The target is a bacterial DUF4365 domain-containing protein.

Target sequence: MKPIFTIHAGEYLVASHLEEKFKGLQIWLPSSDTGIDLLVTNPKASSQNSVRAVSLQVKFSKDFLGNKGVSSKIKAGGWWTFKYDKIEKSPADLWVLVLYRFSHRDYDFVIIEPHELLERYKNLGKTSGTIQSYVWVTETGKCWETRDLRNAEKDQIANGAFKDSIRDLSQFLNNWQPLQKRVEL

Starting minibinder sequence: QSLFEALSEFMNSDVYTNDAEDLVDKLVVLINAVEDPDNDDVDVDLSDFDKALRELRRAYRSGKLSKEFFISLKSEIQALRKEYKAQQAYEASQ

Modelled complex:
Amino acid sequence: MKPIFTIHAGEYLVASHLEEKFKGLQIWLPSSDTGIDLLVTNPKASSQNSVRAVSLQVKFSKDFLGNKGVSSKIKAGGWWTFKYDKIEKSPADLWVLVLYRFSHRDYDFVIIEPHELLERYKNLGKTSGTIQSYVWVTETGKCWETRDLRNAEKDQIANGAFKDSIRDLSQFLNNWQPLQKRVEL
Amino acid sequence: QSLFEALSEFMNSDVYTNDAEDLVDKLVVLINAVEDPDNDDVDVDLSDFDKALRELRRAYRSGKLSKEFFISLKSEIQALRKEYKAQQAYEASQ
């Protein structure tokens, strides 16, 4: 049996970041893994006698591209393995993909609803089983799913010329607005 | 050197293309299985290390990686396999 109150590095990074960035939020850890890693509450919300909350699933990746990157324009690249069914049946309000740059001790977050994430994968032909997903962050603040891209397309990402609305995750990069709205912050 | 470091060096090299992504997928899964044994999104056994070694040999024979990368990745997959086997033995003793 696994420890009841084990916290993973990605969960710690998200919790620490939210406490630093959004004063007054409370971070709660579930006693067991039910598909929700963190619960975030705002005790100062204007709601009547009820607590406003948002539930998060956190998925951690190291930066596999390192400092030498494919191009100086690519900041970092993470690799995730997901189960289609876990995304489809997720009870969490939001998924947070954490991309950690160990060499720089910094990170990026992709904050996305699980149904939106699943629709992106379905449109890429990933409709069941295990999903392998690579996500790149550029130095200009763009964010792309890059699995199966050729070097020419990767060069287009580096040059700012790449266009693919299904692979474009830039609107979710470090964007906490959906969390803020849900907790009335 | 670790498998993670050897893989990162390969992926940043001039020889790397997306034709090697199936190999990378297998190696990332193995790294994650050892480094995050509580991760329930990863389902790995000892045979997956043998599959990764076969895919590595195939990639080398088809020119997708240099001899130097082949030697380093092979050595690190074997080292990680030993580590994984030790983890499984420890968990079985709990």

All structures and binding outcomes here are computed predictions, and none has been measured.

The first step is D38T, in a binder loop where D38 lies against the target's K2 and forms a salt bridge with it. Predicted affinity is higher than for the starting design, and the change is kept. T38 only grazes K2, while the binder's F4 gains contact with the target's D63. The salt bridge seems dispensable, though the contacts do not clearly explain the gain.

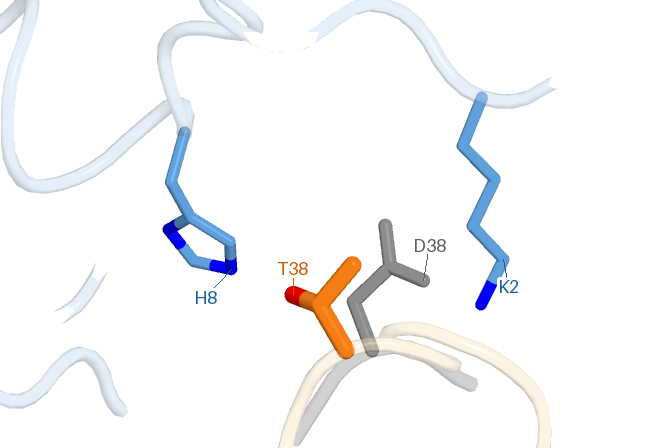
D38T beside the target's K2 and H8, with the old side chain gray, the new one orange and target residues blue. Each close-up shows one of several predicted models, with close polar atoms joined by dashes; the description keeps to bonds found in a majority of the models.

Next comes N12A+Y16F. N12, in the binder's first helix, touches the target's L65 and K68 and hydrogen-bonds to the L65 backbone; Y16, in the following loop, brushes target residues W79, N151 and K154. The variant is predicted to bind more strongly, and both changes are carried forward. A12 rests against the target's G69, and the F16 backbone hydrogen-bonds to N151. A small side chain may let the helix settle closer, but neither change is tested alone.

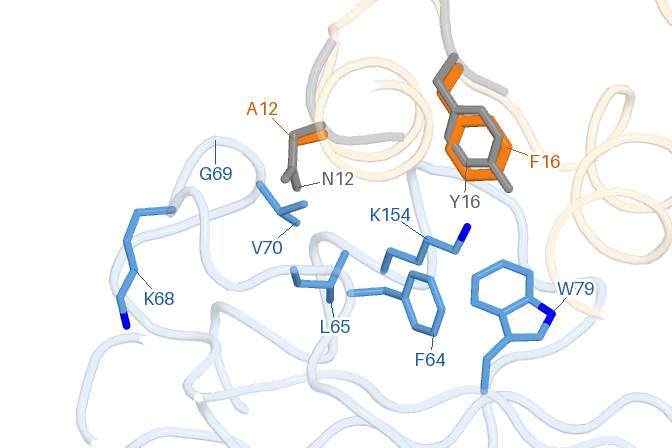
N12A+Y16F with the target's F64, L65, K68, G69, V70, W79 and K154.

E21Y alters the binder's second helix. E21 forms salt bridges with the target's R147 and K154 and hydrogen-bonds to Y134 and the backbone of D148, despite that residue's like charge. Carrying E21Y, the binder is expected to be weaker than the best design so far. Tyrosine lies against W79, R147 and D148 and hydrogen-bonds to K154, but the salt bridges vanish, as does the bond from the binder's D25 to Y134. Aromatic contact appears a poor substitute for charge here.

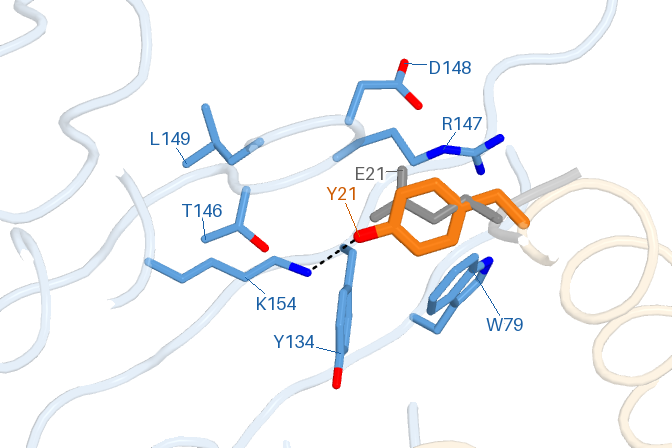
E21Y with the target's W79, Y134, R147, D148 and K154.

F4M+L7Y returns to the first helix, where F4 lies against the target's K62, D63 and F64, and L7 skims F64. Modelled engagement with the target fades sharply. M4 retains K62 and F64 and Y7 meets F64, but the binder's M11 loses that ring and its N18 loosens from the target's D148 and L149. Reshaping this hydrophobic patch may unseat the binder, through either change or both.

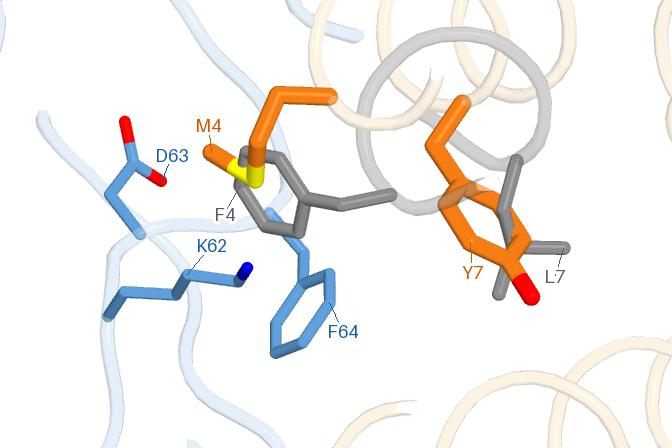
F4M+L7Y with the target's K62, D63 and F64.

The following step is N18S+E21Y+V24A+K82E. In the second helix, N18 hydrogen-bonds to the target backbone at D148 and L149, E21 holds its salt bridges, and V24 touches the target's W79; K82, in the fourth helix, has no lasting target contact. For binding, the combination is predicted to be detrimental. S18 scarcely reaches L149, A24 still meets W79, and E82 stays clear of the target. Y21 again gives up the salt bridges, which could suffice to explain the decline.

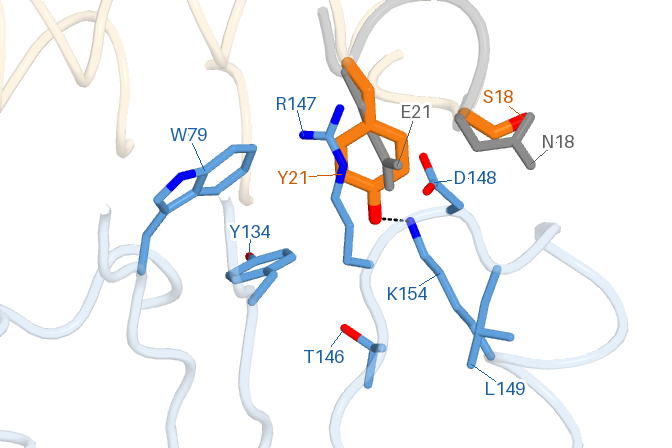
E21Y and N18S with the target's W79, Y134, R147, D148, L149 and K154.

In S8A+E9S+N18Q+D25N, the binder's S8 starts out hydrogen-bonded to the target's F64 backbone, E9 has no regular partner, and N18 grips the D148–L149 backbone. D25 bonds to the target's Y134 and pairs with R147. Computed affinity is much lower than for the best design so far. A8 and Q18 lose the backbone bonds, and N25 hydrogen-bonds to Q132 and Y134 but cannot form the salt bridge. These polar losses probably add up, in unknown shares.

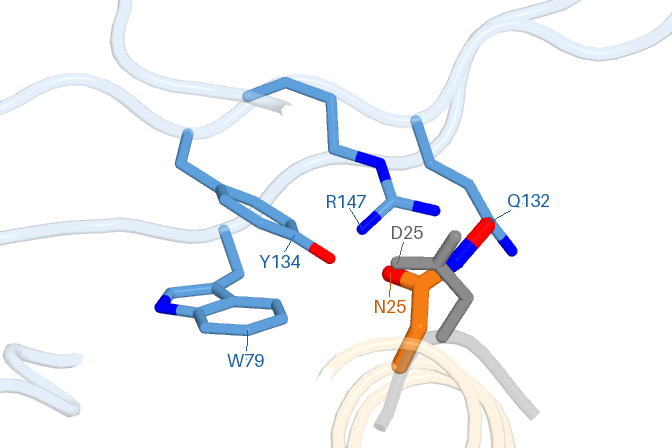
D25N with the target's W79, Q132, Y134 and R147.

F16L+E21P replaces the binder's F16, whose backbone bonds to the target's N151, and E21, the partner of R147 and K154. This variant is predicted to bind far less strongly. The binder shifts on the target, L16 makes no persistent contact, and P21 just brushes Y134 and R147. Proline removes the charge and may also distort the second helix.

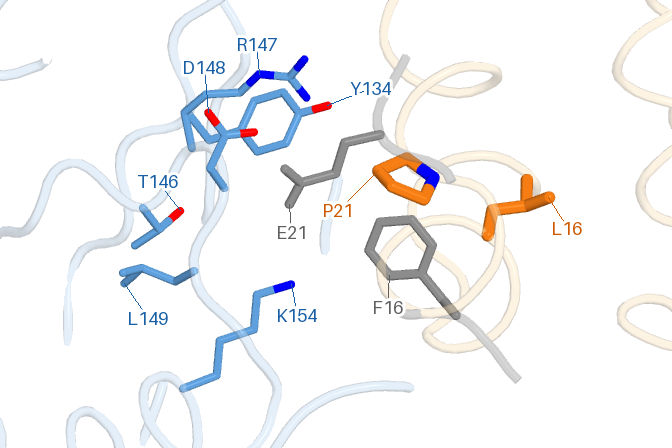
E21P and F16L with the target's Y134, T146, R147, D148, L149 and K154.

E21K reverses the binder charge that pairs with the target's R147 and K154 and lies near D148. Carrying it, the binder is expected to be much weaker. K21 gains a salt bridge to D148 but sits beside the positive R147, and the binder's N18 loses its backbone bond to D148. Complementing the target's basic residues seems to matter more here than complementing the acidic one.

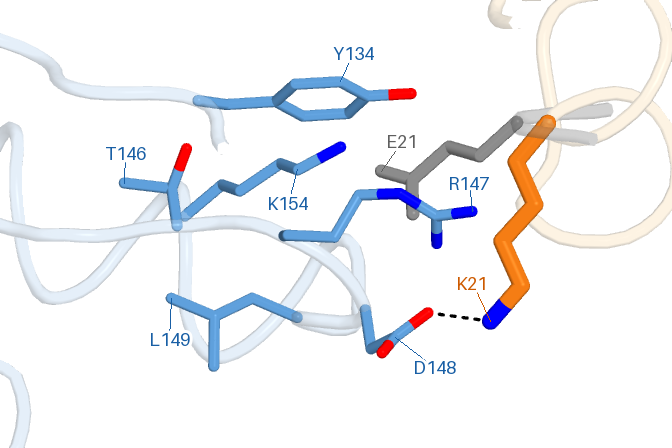
E21K with the target's Y134, R147, D148 and K154.

E21Y+D40E changes that same salt-bridging glutamate along with the binder's loop residue D40, which lies near the target's D33 and holds K86 by a salt bridge and a backbone hydrogen bond. Predicted engagement drops steeply. Y21 touches W79, R147 and D148 and bonds to the target's T146 backbone, while E40 keeps its salt bridge but loses the hydrogen bond. The fall exceeds that for E21Y alone, suggesting that the longer acid adds a cost.

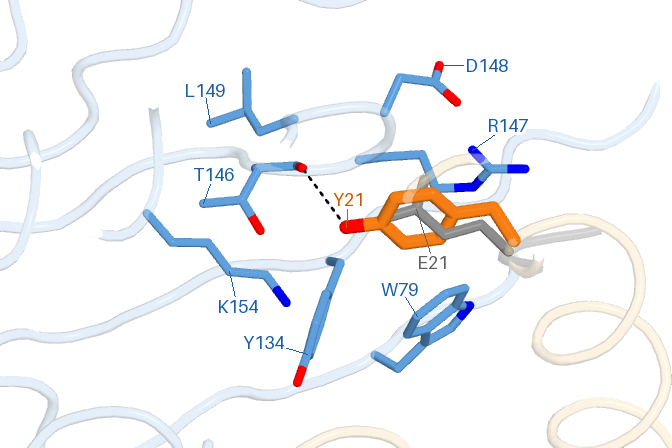
E21Y with the target's W79, Y134, T146, R147, D148 and K154.

V24A, now on its own, trims a binder side chain that rests on the target's W79. For binding, it is predicted to be about neutral, and it is not adopted at this step. Alanine still reaches W79, and the binder's D25 now touches the ring too. The extra bulk of valine appears unnecessary.

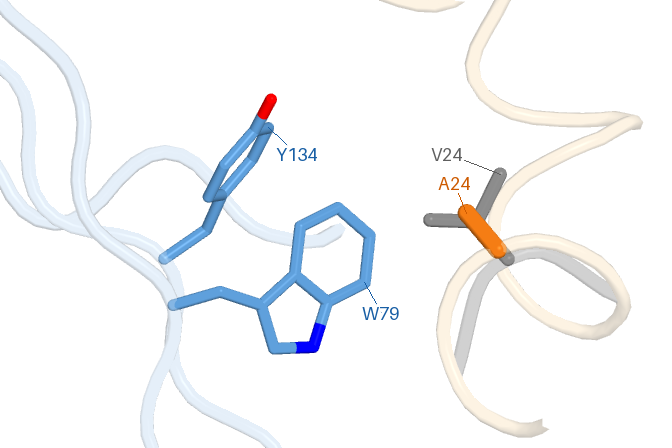
V24A with the target's W79 and Y134.

F4N puts a small polar group in place of the binder ring that lies along the target's K62, D63 and F64. Predicted affinity is lower than for the best design so far. N4 hydrogen-bonds to K62 but no longer touches F64. That bond probably fails to repay the lost contact between aromatic rings.

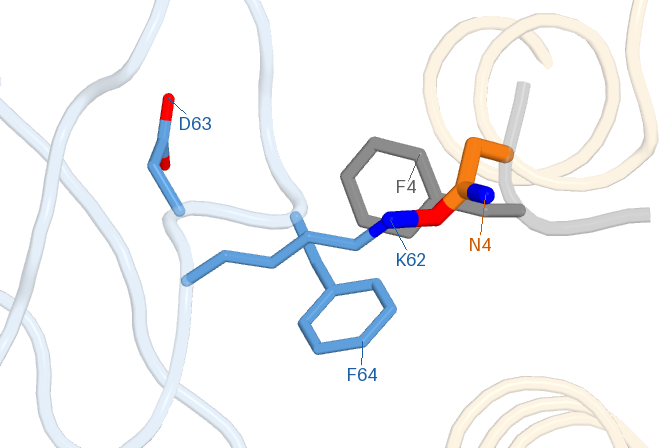
F4N with the target's K62, D63 and F64.

E21P is then tried alone, replacing the binder's link to the target's Y134, R147, D148 and K154. The variant is expected to bind far less strongly. P21 makes only glancing contact with R147, and the binder's N18 loosens from D148 and L149. Proline thus seems sufficient for a large loss without F16L, plausibly by disturbing the helix as well as removing the carboxylate.

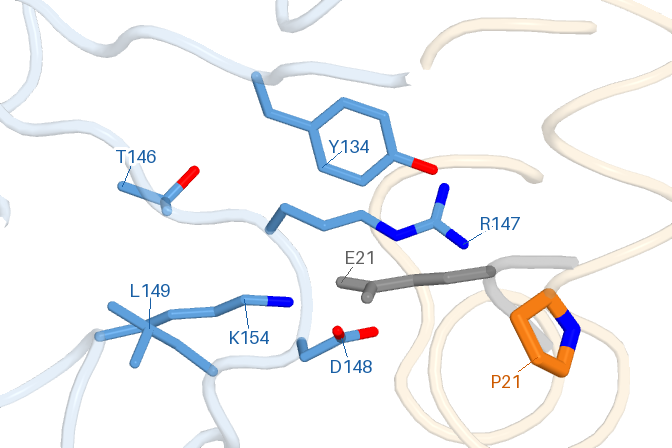
E21P with the target's Y134, R147, D148, L149 and K154.

The next step is N18R+V24A+V29N+N32Q. The binder's N18 bonds to the target backbone at D148 and L149, V24 meets W79, V29 lightly touches T81 and Q132, and N32 has no stable partner. Carrying these changes, the binder is predicted to be stronger, and all are kept. R18 retains the D148 backbone bond and adds a salt bridge to that residue, despite the target's nearby R150. N29 hydrogen-bonds to T81, and Q32 grazes W79 and T81. Since V24A alone looks neutral, the new polar pairings are plausible contributors, though neither is isolated.

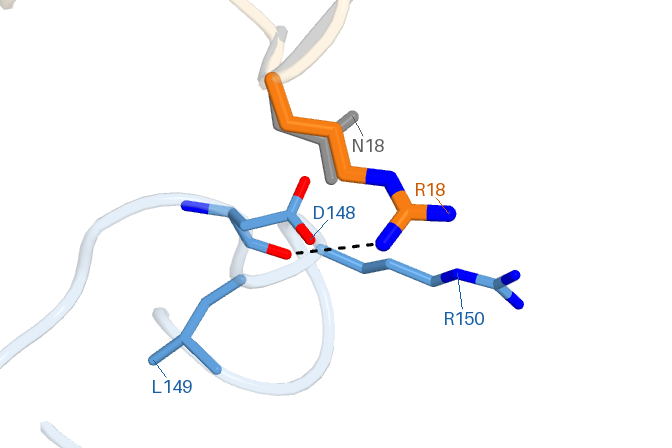
N18R with the target's D148, L149 and R150.

A24T adds a branched, hydroxyl-bearing side chain where the binder's alanine meets the target's W79. Modelled engagement remains about steady, so A24 stays. T24 keeps the W79 contact and hydrogen-bonds to the target's Y134, while the backbone of the binder's E21 loses its bond to that tyrosine. The exchange may simply cancel out.

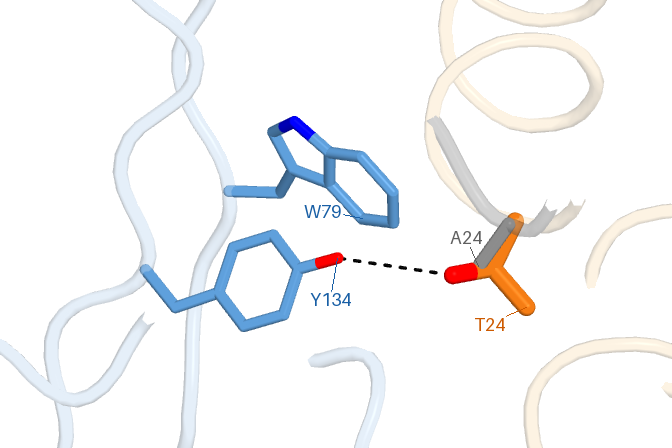
A24T with the target's W79 and Y134.

A12L+D40R enlarges the binder residue resting on the target's G69 and reverses the loop charge that pairs with K86 near D33. For binding, the pair is predicted to be strongly detrimental. L12 spreads over the target's L65, K68, G69 and V70, and R40 trades K86 for a salt bridge with D33. The binder's R18 also loses its salt bridge to D148. Leucine may prop the helix away, or the K86 pairing may be missed; the step cannot separate these.

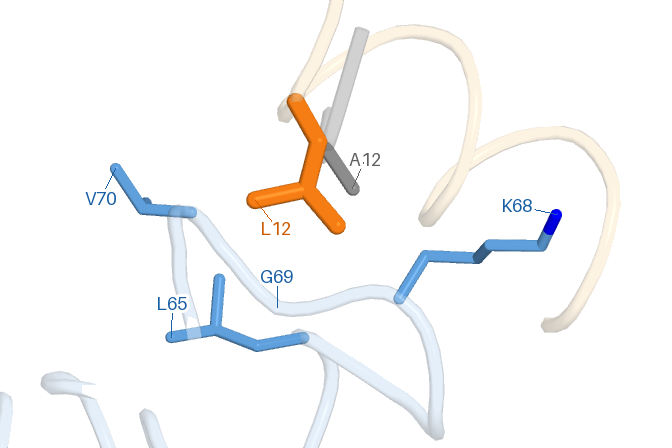
A12L with the target's L65, K68, G69 and V70.

The best design overall carries N12A+Y16F+N18R+V24A+V29N+N32Q+D38T. Its modelled interface is confident, and it is predicted to bind far better than the start.

Final sequence: QSLFEALSEFMASDVFTRDAEDLADKLVNLIQAVEDPTNDDVDVDLSDFDKALRELRRAYRSGKLSKEFFISLKSEIQALRKEYKAQQAYEASQ

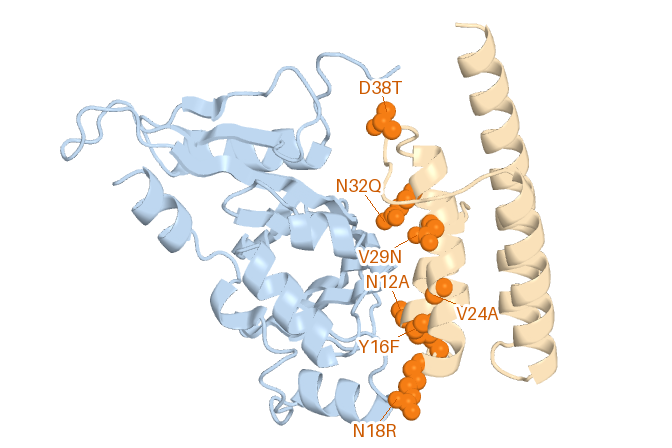
The final complex, with the target pale blue, the binder pale orange and side chains that differ from the start as orange spheres.

The predictions favor a binder that covers the target's F64 and W79 with hydrophobic side chains, supplied by F4, M11 and V28, and surrounds them with matched polar groups. Position 4 does best as the aromatic F4, while position 24 accepts alanine, valine or threonine. The clearest preference is for glutamate at binder position 21, facing the target's R147 and K154, with D22 and D25 also pairing with R147. Further binder acids, E35, D40, D41 and D43, meet the target's lysines K59, K62, K83 and K86.

Less certainly, because the evidence comes from combined changes, the predictions favor serine at binder position 8 for the F64 backbone, a small residue at 12 against G69, arginine at 18 for D148 and asparagine at 29 for T81. They disfavor tyrosine, lysine or proline at 21, asparagine at 4, and the combinations that reshape the F64 patch or replace D25 or D40. A new contact is seldom predicted to pay when it displaces these existing pairings.